Tuning a nanobody against a tetratricopeptide repeat protein

The target is a tetratricopeptide repeat protein from Enterobacteriaceae, possibly just one domain of it. The site runs across several helices and their connecting loops, and the binder is a 126-residue nanobody. All structures and binding outcomes here come from computational prediction, not measurement.

Target sequence: YGQGVTQSYRQAKDWFEKAAEKGHVDAQYNLGVIYEHGEGVSQNYQQAKAWYEKAASQNDAQAQFELGVMNELGQGESIDLKQ

Starting nanobody: EVQLQASGGGLVQAGGSLRLSCAASGRTSSKGTTAWFRQAPGKEREFVTAIRLRDGSTSYTDSVKGRFTISRDNAKNTVYLEMNSLKPEDTAVYYCATHLLAGFGSVEDEDAYFYWGQGTQVTVSS

This is the structural model for those sequences.
Amino acid sequence: YGQGVTQSYRQAKDWFEKAAEKGHVDAQYNLGVIYEHGEGVSQNYQQAKAWYEKAASQNDAQAQFELGVMNELGQGESIDLKQ
Amino acid sequence: EVQLQASGGGLVQAGGSLRLSCAASGRTSSKGTTAWFRQAPGKEREFVTAIRLRDGSTSYTDSVKGRFTISRDNAKNTVYLEMNSLKPEDTAVYYCATHLLAGFGSVEDEDAYFYWGQGTQVTVSS
């Protein structure tokens, strides 16, 4: 049960990375979610935002929404931009 | 981030019907999956049904096929479970759960779901 979930997320992340590098928008969105929530990786808002930006640049409405929320909350900003 | 509120449980006679609701608030997603799981006293929690929010495709465990119907109202961020022809063996606490990933994994794997609602009790008397 719980052990299988951790391995499943790690395998899914590797698969999503390969697809996202080829421009697959759902994979780019999924990496955003994985890094935002820290599922199978350490949480990293900067990485999440970077992947959401790639998906949003392909007109992914959900990624555009998530970027809006992250910008409103100040998540994934560099230390120089954080207010 | 996402909060789920399950409601609609109660006491019903065998053969009766109930409708459960799972209302989501916060940072919801139209790409994820929402599922219902149930846990009877002394038993492990088990998969009941799921709906993929983007395209509405559904999955059901065999014991509820033809009796239960899952549906969504994305405008209200709410998923419904209509339960008909209820049997005493359907007695359980029903939990809704969701994850946000597009096209991810088996819908039956409870460990894949990020967010869980509080349970709602369904009791079916003979």
């Amino acid at each position: 049960y719980g052990q299988g979930v951790t391995q499943s997320y790690r395998q899914a992340k590797d698969w999503f990375e390969k697809a996202a590098e080829k421009g697959h928008v759902d994979a780019q969105y999924n990496l955003g979610v994985i890094y935002e929530h820290g599922e199978g990786v350490s949480q990293n808002y900067q990485q999440a935002k970077a992947w959401y930006e790639k998906a949003a640049s392909q007109n992914d409405a959900q990624a555009q929404f998530e970027l809006g929320v992250m910008n409103e909350l100040g998540q994934g900003e560099s230390i120089d931009l954080k207010q | 981030e996402v909060q789920l509120q399950a409601s609609g449980g109660g006491l019903v006679q065998a053969g009766g019907s109930l409708r459960l609701s799972c209302a989501a608030s916060g940072r919801t997603s139209s790409k994820g999956t929402t599922a219902w799981f149930r846990q009877a006293p002394g038993k492990e929690r088990e998969f009941v049904t799921a709906i993929r929010l983007r395209d509405g495709s559904t999955s059901y465990t065999d014991s509820v096929k033809g009796r239960f119907t899952i549906s969504r109202d994305n405008a209200k961020n709410t998923v419904y479970l209509e339960m008909n022809s209820l049997k005493p063996e359907d007695t359980a606490v029903y939990y809704c759960a969701t994850h946000l990933l597009a096209g991810f994994g088996s819908v039956e794997d409870e460990d894949a779901y990020f967010y869980w609602g509080q349970g709602t009790q369904v009791t079916v008397s003979s």

Numbering is sequential along each chain, with no antibody scheme applied. The site offers a largely hydrophobic patch, including Tyr9, Phe16 and Val33, and acidic residues such as Asp26, Glu36, Glu39, Asp60 and Glu66. The nanobody meets it mainly through CDR1 and CDR3. Each candidate is built on the incumbent, the best design so far, and compared with it. Swaps always refer to the binder.

1. F104W enlarges a CDR3 residue that rests against the target's Tyr9, Ala12 and Phe16. The predicted verdict is no gain, no loss, so the incumbent stays. Tryptophan keeps those contacts and reaches Ser8, suggesting that the patch has room for a larger ring but does not reward it.

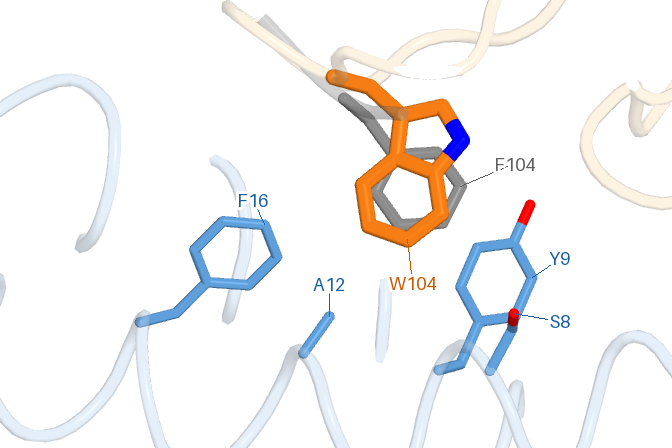
F104W beside target Ser8, Tyr9, Ala12 and Phe16, with the old side chain gray, the new one orange and the target blue. These views use one predicted model apiece and draw its polar contacts as dashes; the text counts only contacts that most of the models share.

2. F104Y/D111S adds a hydroxyl to the same ring and shortens CDR3's Asp111, which touches target Val5. When these swaps enter the incumbent, predicted binding is essentially unchanged, and neither is kept. Tyr104 holds only Ala12, and Ser111 has no lasting partner. The contacts do not explain why this costs so little.

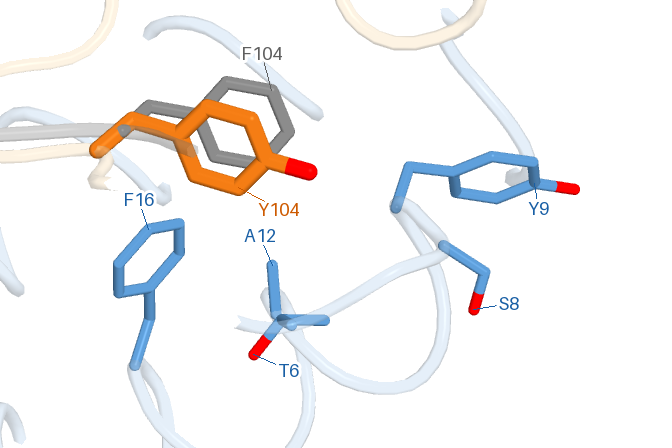
F104Y with target Ser8, Tyr9, Ala12 and Phe16.

3. S29P replaces a CDR1 serine that hydrogen-bonds to target Tyr29 and leans on Gln62. With proline, the binder may well bind just as before, by prediction, and the incumbent stands. Pro29 makes no persistent contact, and binder Lys31 slips off Gln62, so these interactions appear dispensable here.

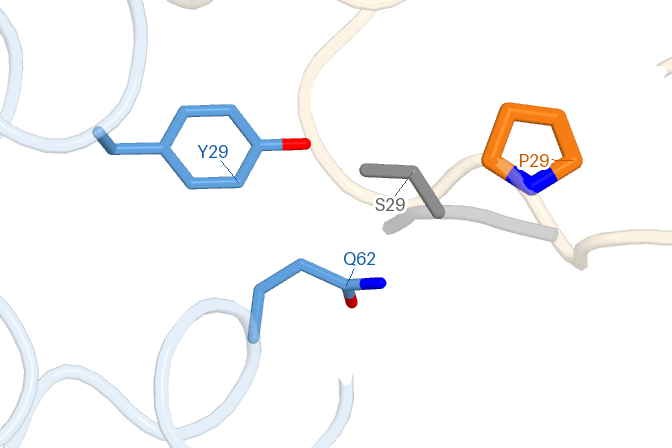
S29P near target Tyr29 and Gln62.

4. L100Q/A102K alters CDR3 twice. Leu100 lies against target Val33 and His37, and its backbone bonds to Tyr29; Ala102 touches Asp26, and its backbone bonds to Asn30. The pair leaves the nanobody a weaker predicted binder and is dropped. No reliable bound arrangement emerges. Glutamine may suit Val33 poorly, or lysine may crowd the alanine's space, but their effects cannot be separated.

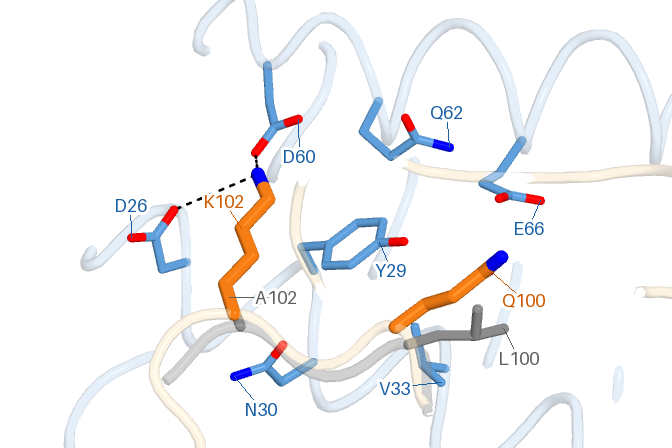
L100Q and A102K among target Asp26, Tyr29, Asn30 and Val33.

5. F114I exchanges a CDR3 ring touching target Tyr9, Val33 and Glu39 for a branched aliphatic side chain. This candidate is a stronger binder in the model and becomes the incumbent. Ile114 keeps Tyr9 and Glu39 and trades Val33 for Val5, while binder Asp111 picks up Gly4. Closer engagement of the target's first helix may account for the gain.

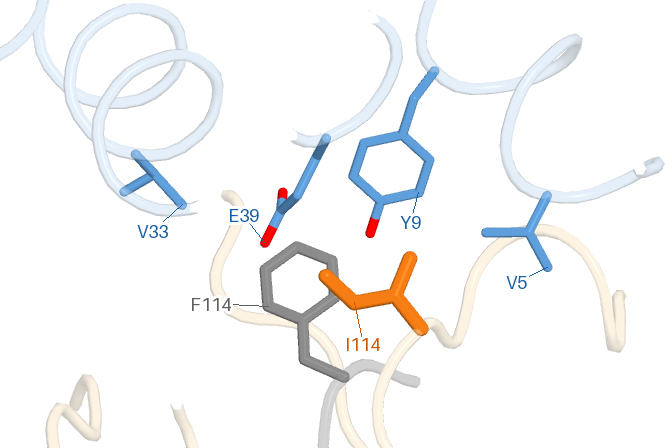
F114I with target Val5, Tyr9, Val33 and Glu39.

6. S29P/Y115A replaces the serine bonded to target Tyr29 and trims CDR3's Tyr115, which hydrogen-bonds to His37. The candidate is expected to show far weaker binding than the incumbent and is discarded. The model cannot place it with confidence. Since S29P alone was tolerated earlier, suspicion falls on Y115A, though that swap is not isolated.

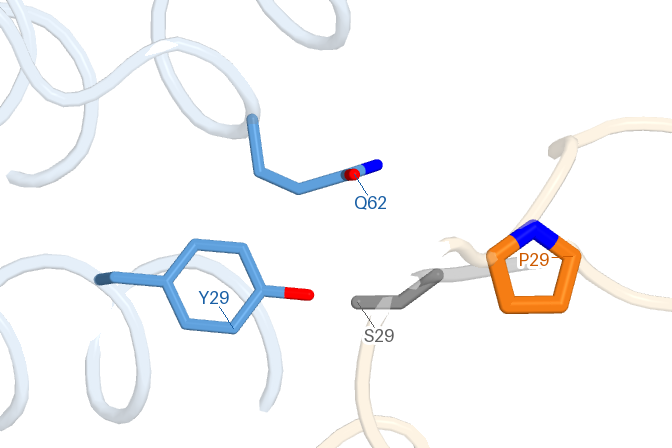
S29P beside target Tyr29 and Gln62.

7. G103N/A112T changes a CDR3 glycine with no regular target partner and an alanine whose backbone bonds to target Tyr9. This variant is a keeper, predicted to bind better, and both swaps carry forward. Asn103 hydrogen-bonds to Asp26, and Thr112 preserves the backbone bond. Binder Asp111 regains Val5, while Lys31 leaves Gln62. An amide donating to a carboxylate is a plausible benefit, but neither swap can claim the credit alone.

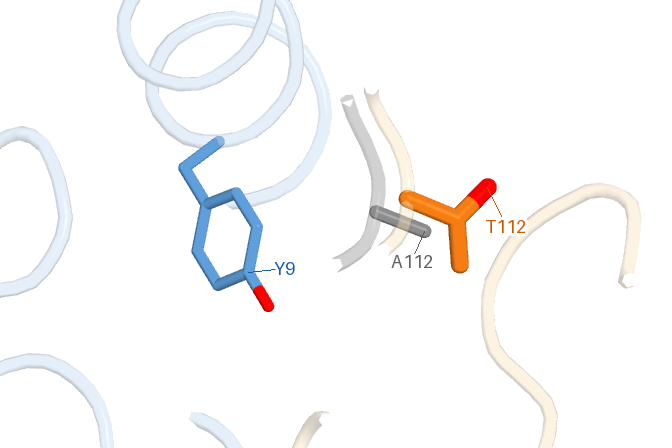
A112T next to target Tyr9.

8. L101M/Y115R changes a CDR3 leucine nestled among target Tyr9, Phe16, Asn30, Val33 and Ile34, along with Tyr115, now bonded to Glu39. When both enter the incumbent, predicted binding is greatly weakened, and they are rejected. No dependable complex is obtained. Methionine may fit the hydrophobic patch less snugly, or arginine may be a poor stand-in for tyrosine despite the nearby acid.

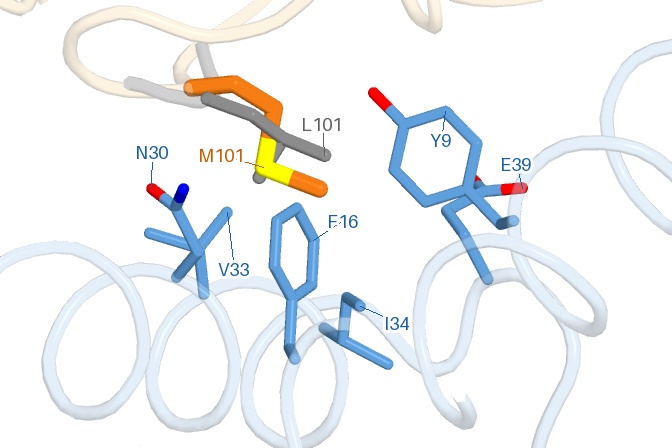
L101M amid target Tyr9, Phe16, Asn30, Val33 and Ile34.

9. K31L removes the charge from a CDR1 lysine that forms salt bridges with target Asp26 and Asp60 and lies against Tyr29. With leucine, the model suggests, the binder may well bind far less avidly, so lysine stays. The binding geometry becomes uncertain. Leucine cannot pair with carboxylates, and the lysine is probably an electrostatic anchor.

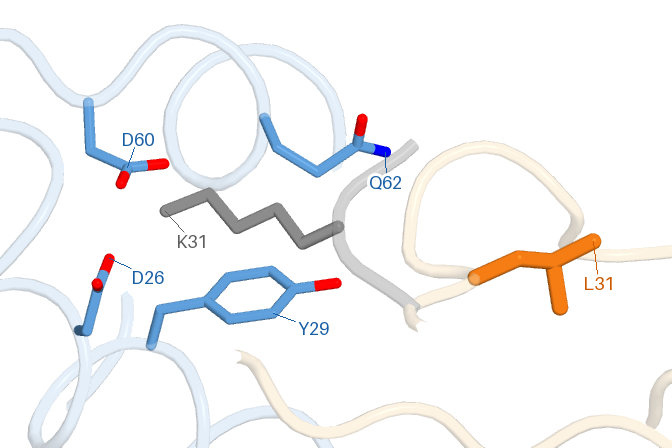
K31L, overlaid on the earlier design's pose, with target Asp26, Tyr29, Asp60 and Gln62.

10. Y115L replaces the tyrosine that hydrogen-bonds to target Glu39. It leaves the nanobody a much weaker predicted binder and is set aside. Leu115 finds no stable partner. Binder Leu101 loses Ile34 and Asp111 loses Val5, although Lys31 recovers Gln62. The tyrosine may therefore help seat the wider CDR3 loop.

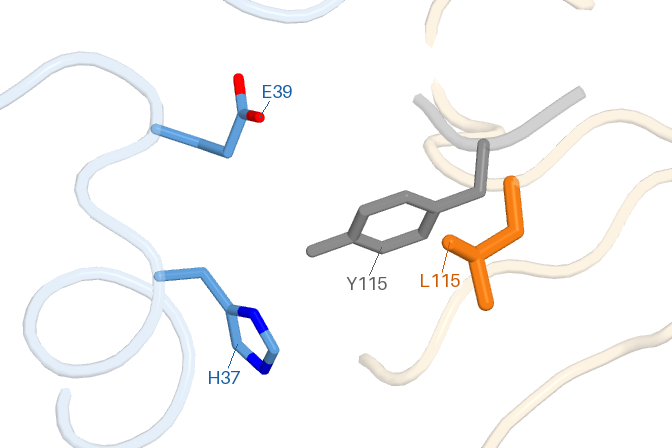
Y115L near target His37 and Glu39.

11. T28S removes a methyl group from a CDR1 residue that only grazes target Gln62 and Glu66. The candidate is an equally effective binder in the model, and the incumbent remains. Serine is just as peripheral, which probably explains the tie. Elsewhere, binder Arg27 gains a hydrogen bond to Gln75 and Asp111 lets go of Val5.

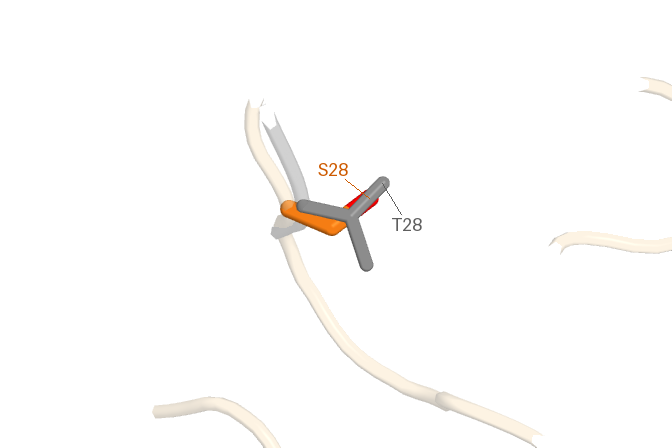
T28S, with no target residue near enough to be drawn.

12. N103R puts a long cation in place of the asparagine bonded to target Asp26. It is expected to show much weaker binding than the incumbent and is not kept. Arg103 merely brushes Asp26. Binder Arg27 gains Gln75, but Asp111 loses Gly4, Ile114 loses Val5, and Tyr115 loses its bond to Glu39. Since glycine and asparagine are both accommodated, arginine may simply be too bulky, whatever its charge.

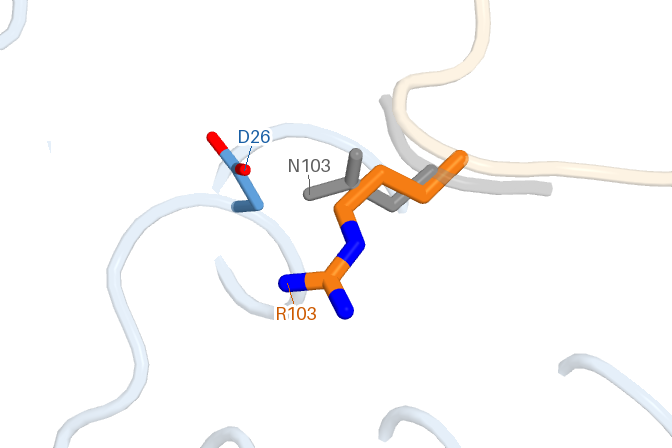
N103R beside target Asp26.

13. S29E/F104Y changes the serine bonded to target Tyr29 and the phenylalanine on Tyr9, Ala12 and Phe16. This variant is dropped, as it is predicted to bind far worse. Glu29 only skims Gln62 and Phe65, and Tyr104 loses Ala12. Binder Arg27, Leu101 and Asp111 lose Val69, Ile34 and Gly4, respectively. F104Y was tolerated in another combination, so the added negative charge near an acidic surface is the likelier, though unproven, cause.

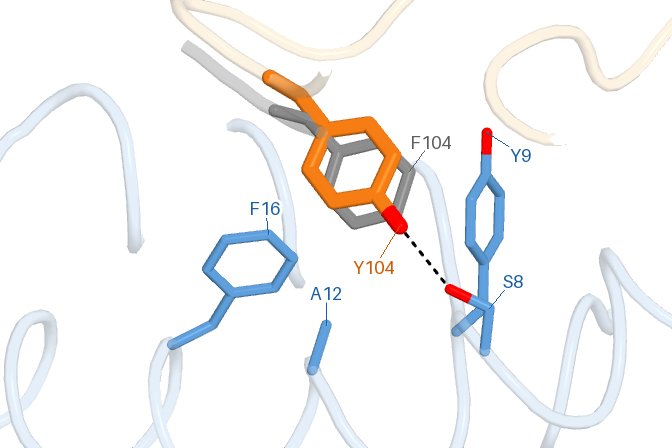
F104Y with target Ser8, Tyr9, Ala12 and Phe16.

14. I114Y returns a ring to the position touching target Val5, Tyr9 and Glu39. When it enters the incumbent, predicted binding improves, and the candidate takes over. Tyr114 keeps those contacts and hydrogen-bonds to the backbone of Gly40, while the backbone of binder Asp111 bonds to Ser8. Tyrosine seems to combine isoleucine's reach to Val5 with a polar attachment that the original phenylalanine could not make.

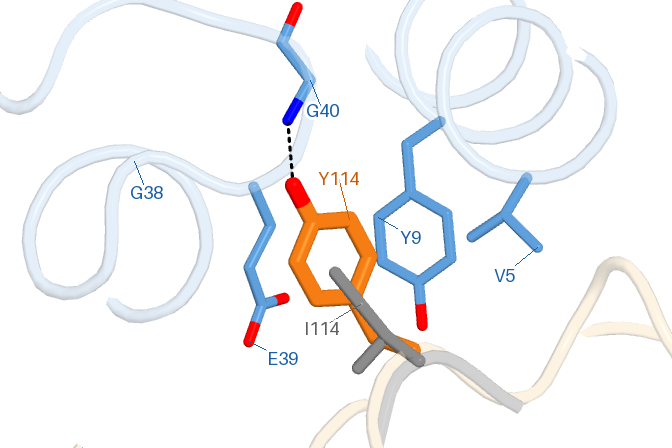
I114Y with target Val5, Tyr9, Glu39 and Gly40.

15. Y115F deletes only the hydroxyl of a residue that both lies against target Glu39 and hydrogen-bonds to it. With phenylalanine, the binder may well bind less avidly, according to the prediction, so tyrosine stays. Phe115 hardly reaches His37 or Glu39. Binder Tyr114 loses its Gly40 bond and Leu101 loses Ile34, though the Leu100 backbone regains Tyr29. The hydroxyl appears to matter, and the heavier penalty for leucine earlier suggests that the ring does too.

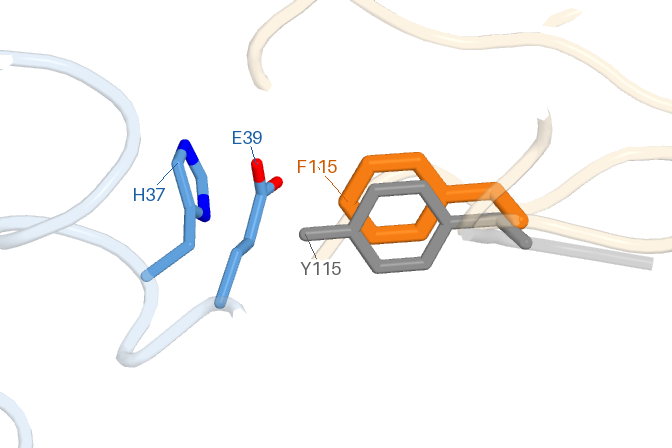
Y115F near target His37 and Glu39.

16. R54D/Y114L reverses the charge of a CDR2 arginine salt-bridged to target Asp26, and replaces the tyrosine engaging Val5, Tyr9, Glu39 and Gly40. The pair leaves the nanobody a far weaker predicted binder and is rejected. Asp54 has no steady partner, and Leu114 retains only Val5 and Glu39. Binder Leu101, Asp111 and Tyr115 also lose interactions. Repulsion from Asp26 and the loss of tyrosine's contacts could each contribute.

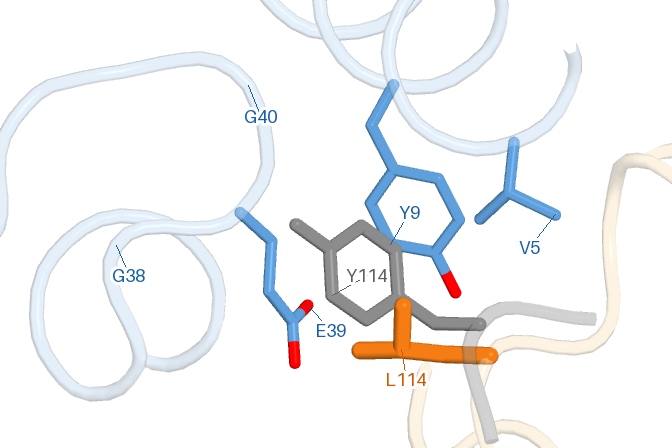
Y114L with target Val5, Tyr9, Glu39 and Gly40.

The best design overall is candidate 14, which differs from the start by G103N/A112T/F114Y. It is predicted to bind far better than the starting nanobody, with moderate confidence in the modelled interface.

Final nanobody: EVQLQASGGGLVQAGGSLRLSCAASGRTSSKGTTAWFRQAPGKEREFVTAIRLRDGSTSYTDSVKGRFTISRDNAKNTVYLEMNSLKPEDTAVYYCATHLLANFGSVEDEDTYYYWGQGTQVTVSS

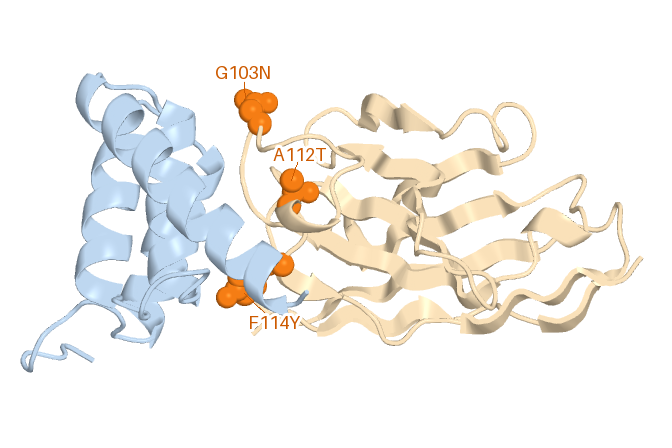
The whole final complex, with the target pale blue, the binder pale orange and the side chains that differ from the start as orange spheres.

The predictions favor a binder that covers the hydrophobic patch and surrounds it with well-placed polar groups. The clearest preferences are lysine at binder position 31, facing target Asp26 and Asp60; tyrosine at 115, bonding to Glu39; and tyrosine at 114, spanning Val5, Tyr9 and the Gly40 backbone. Asparagine at 103, bonding to Asp26, is favored together with threonine at 112.

Binder Leu100, Leu101, Ala102 and Phe104 form the nonpolar center, while Arg27 and Arg54 pair with target acids. Support for these is less direct: Arg27 is untested, and Leu100, Leu101, Ala102 and Arg54 change only in pairs. Position 104 accepts tryptophan, and Ser28 or Pro29 is tolerated without benefit. The predictions argue against removing the charge at 31, giving up the tyrosine at 115 or forcing arginine into 103, and more tentatively against acids at 29 or 54.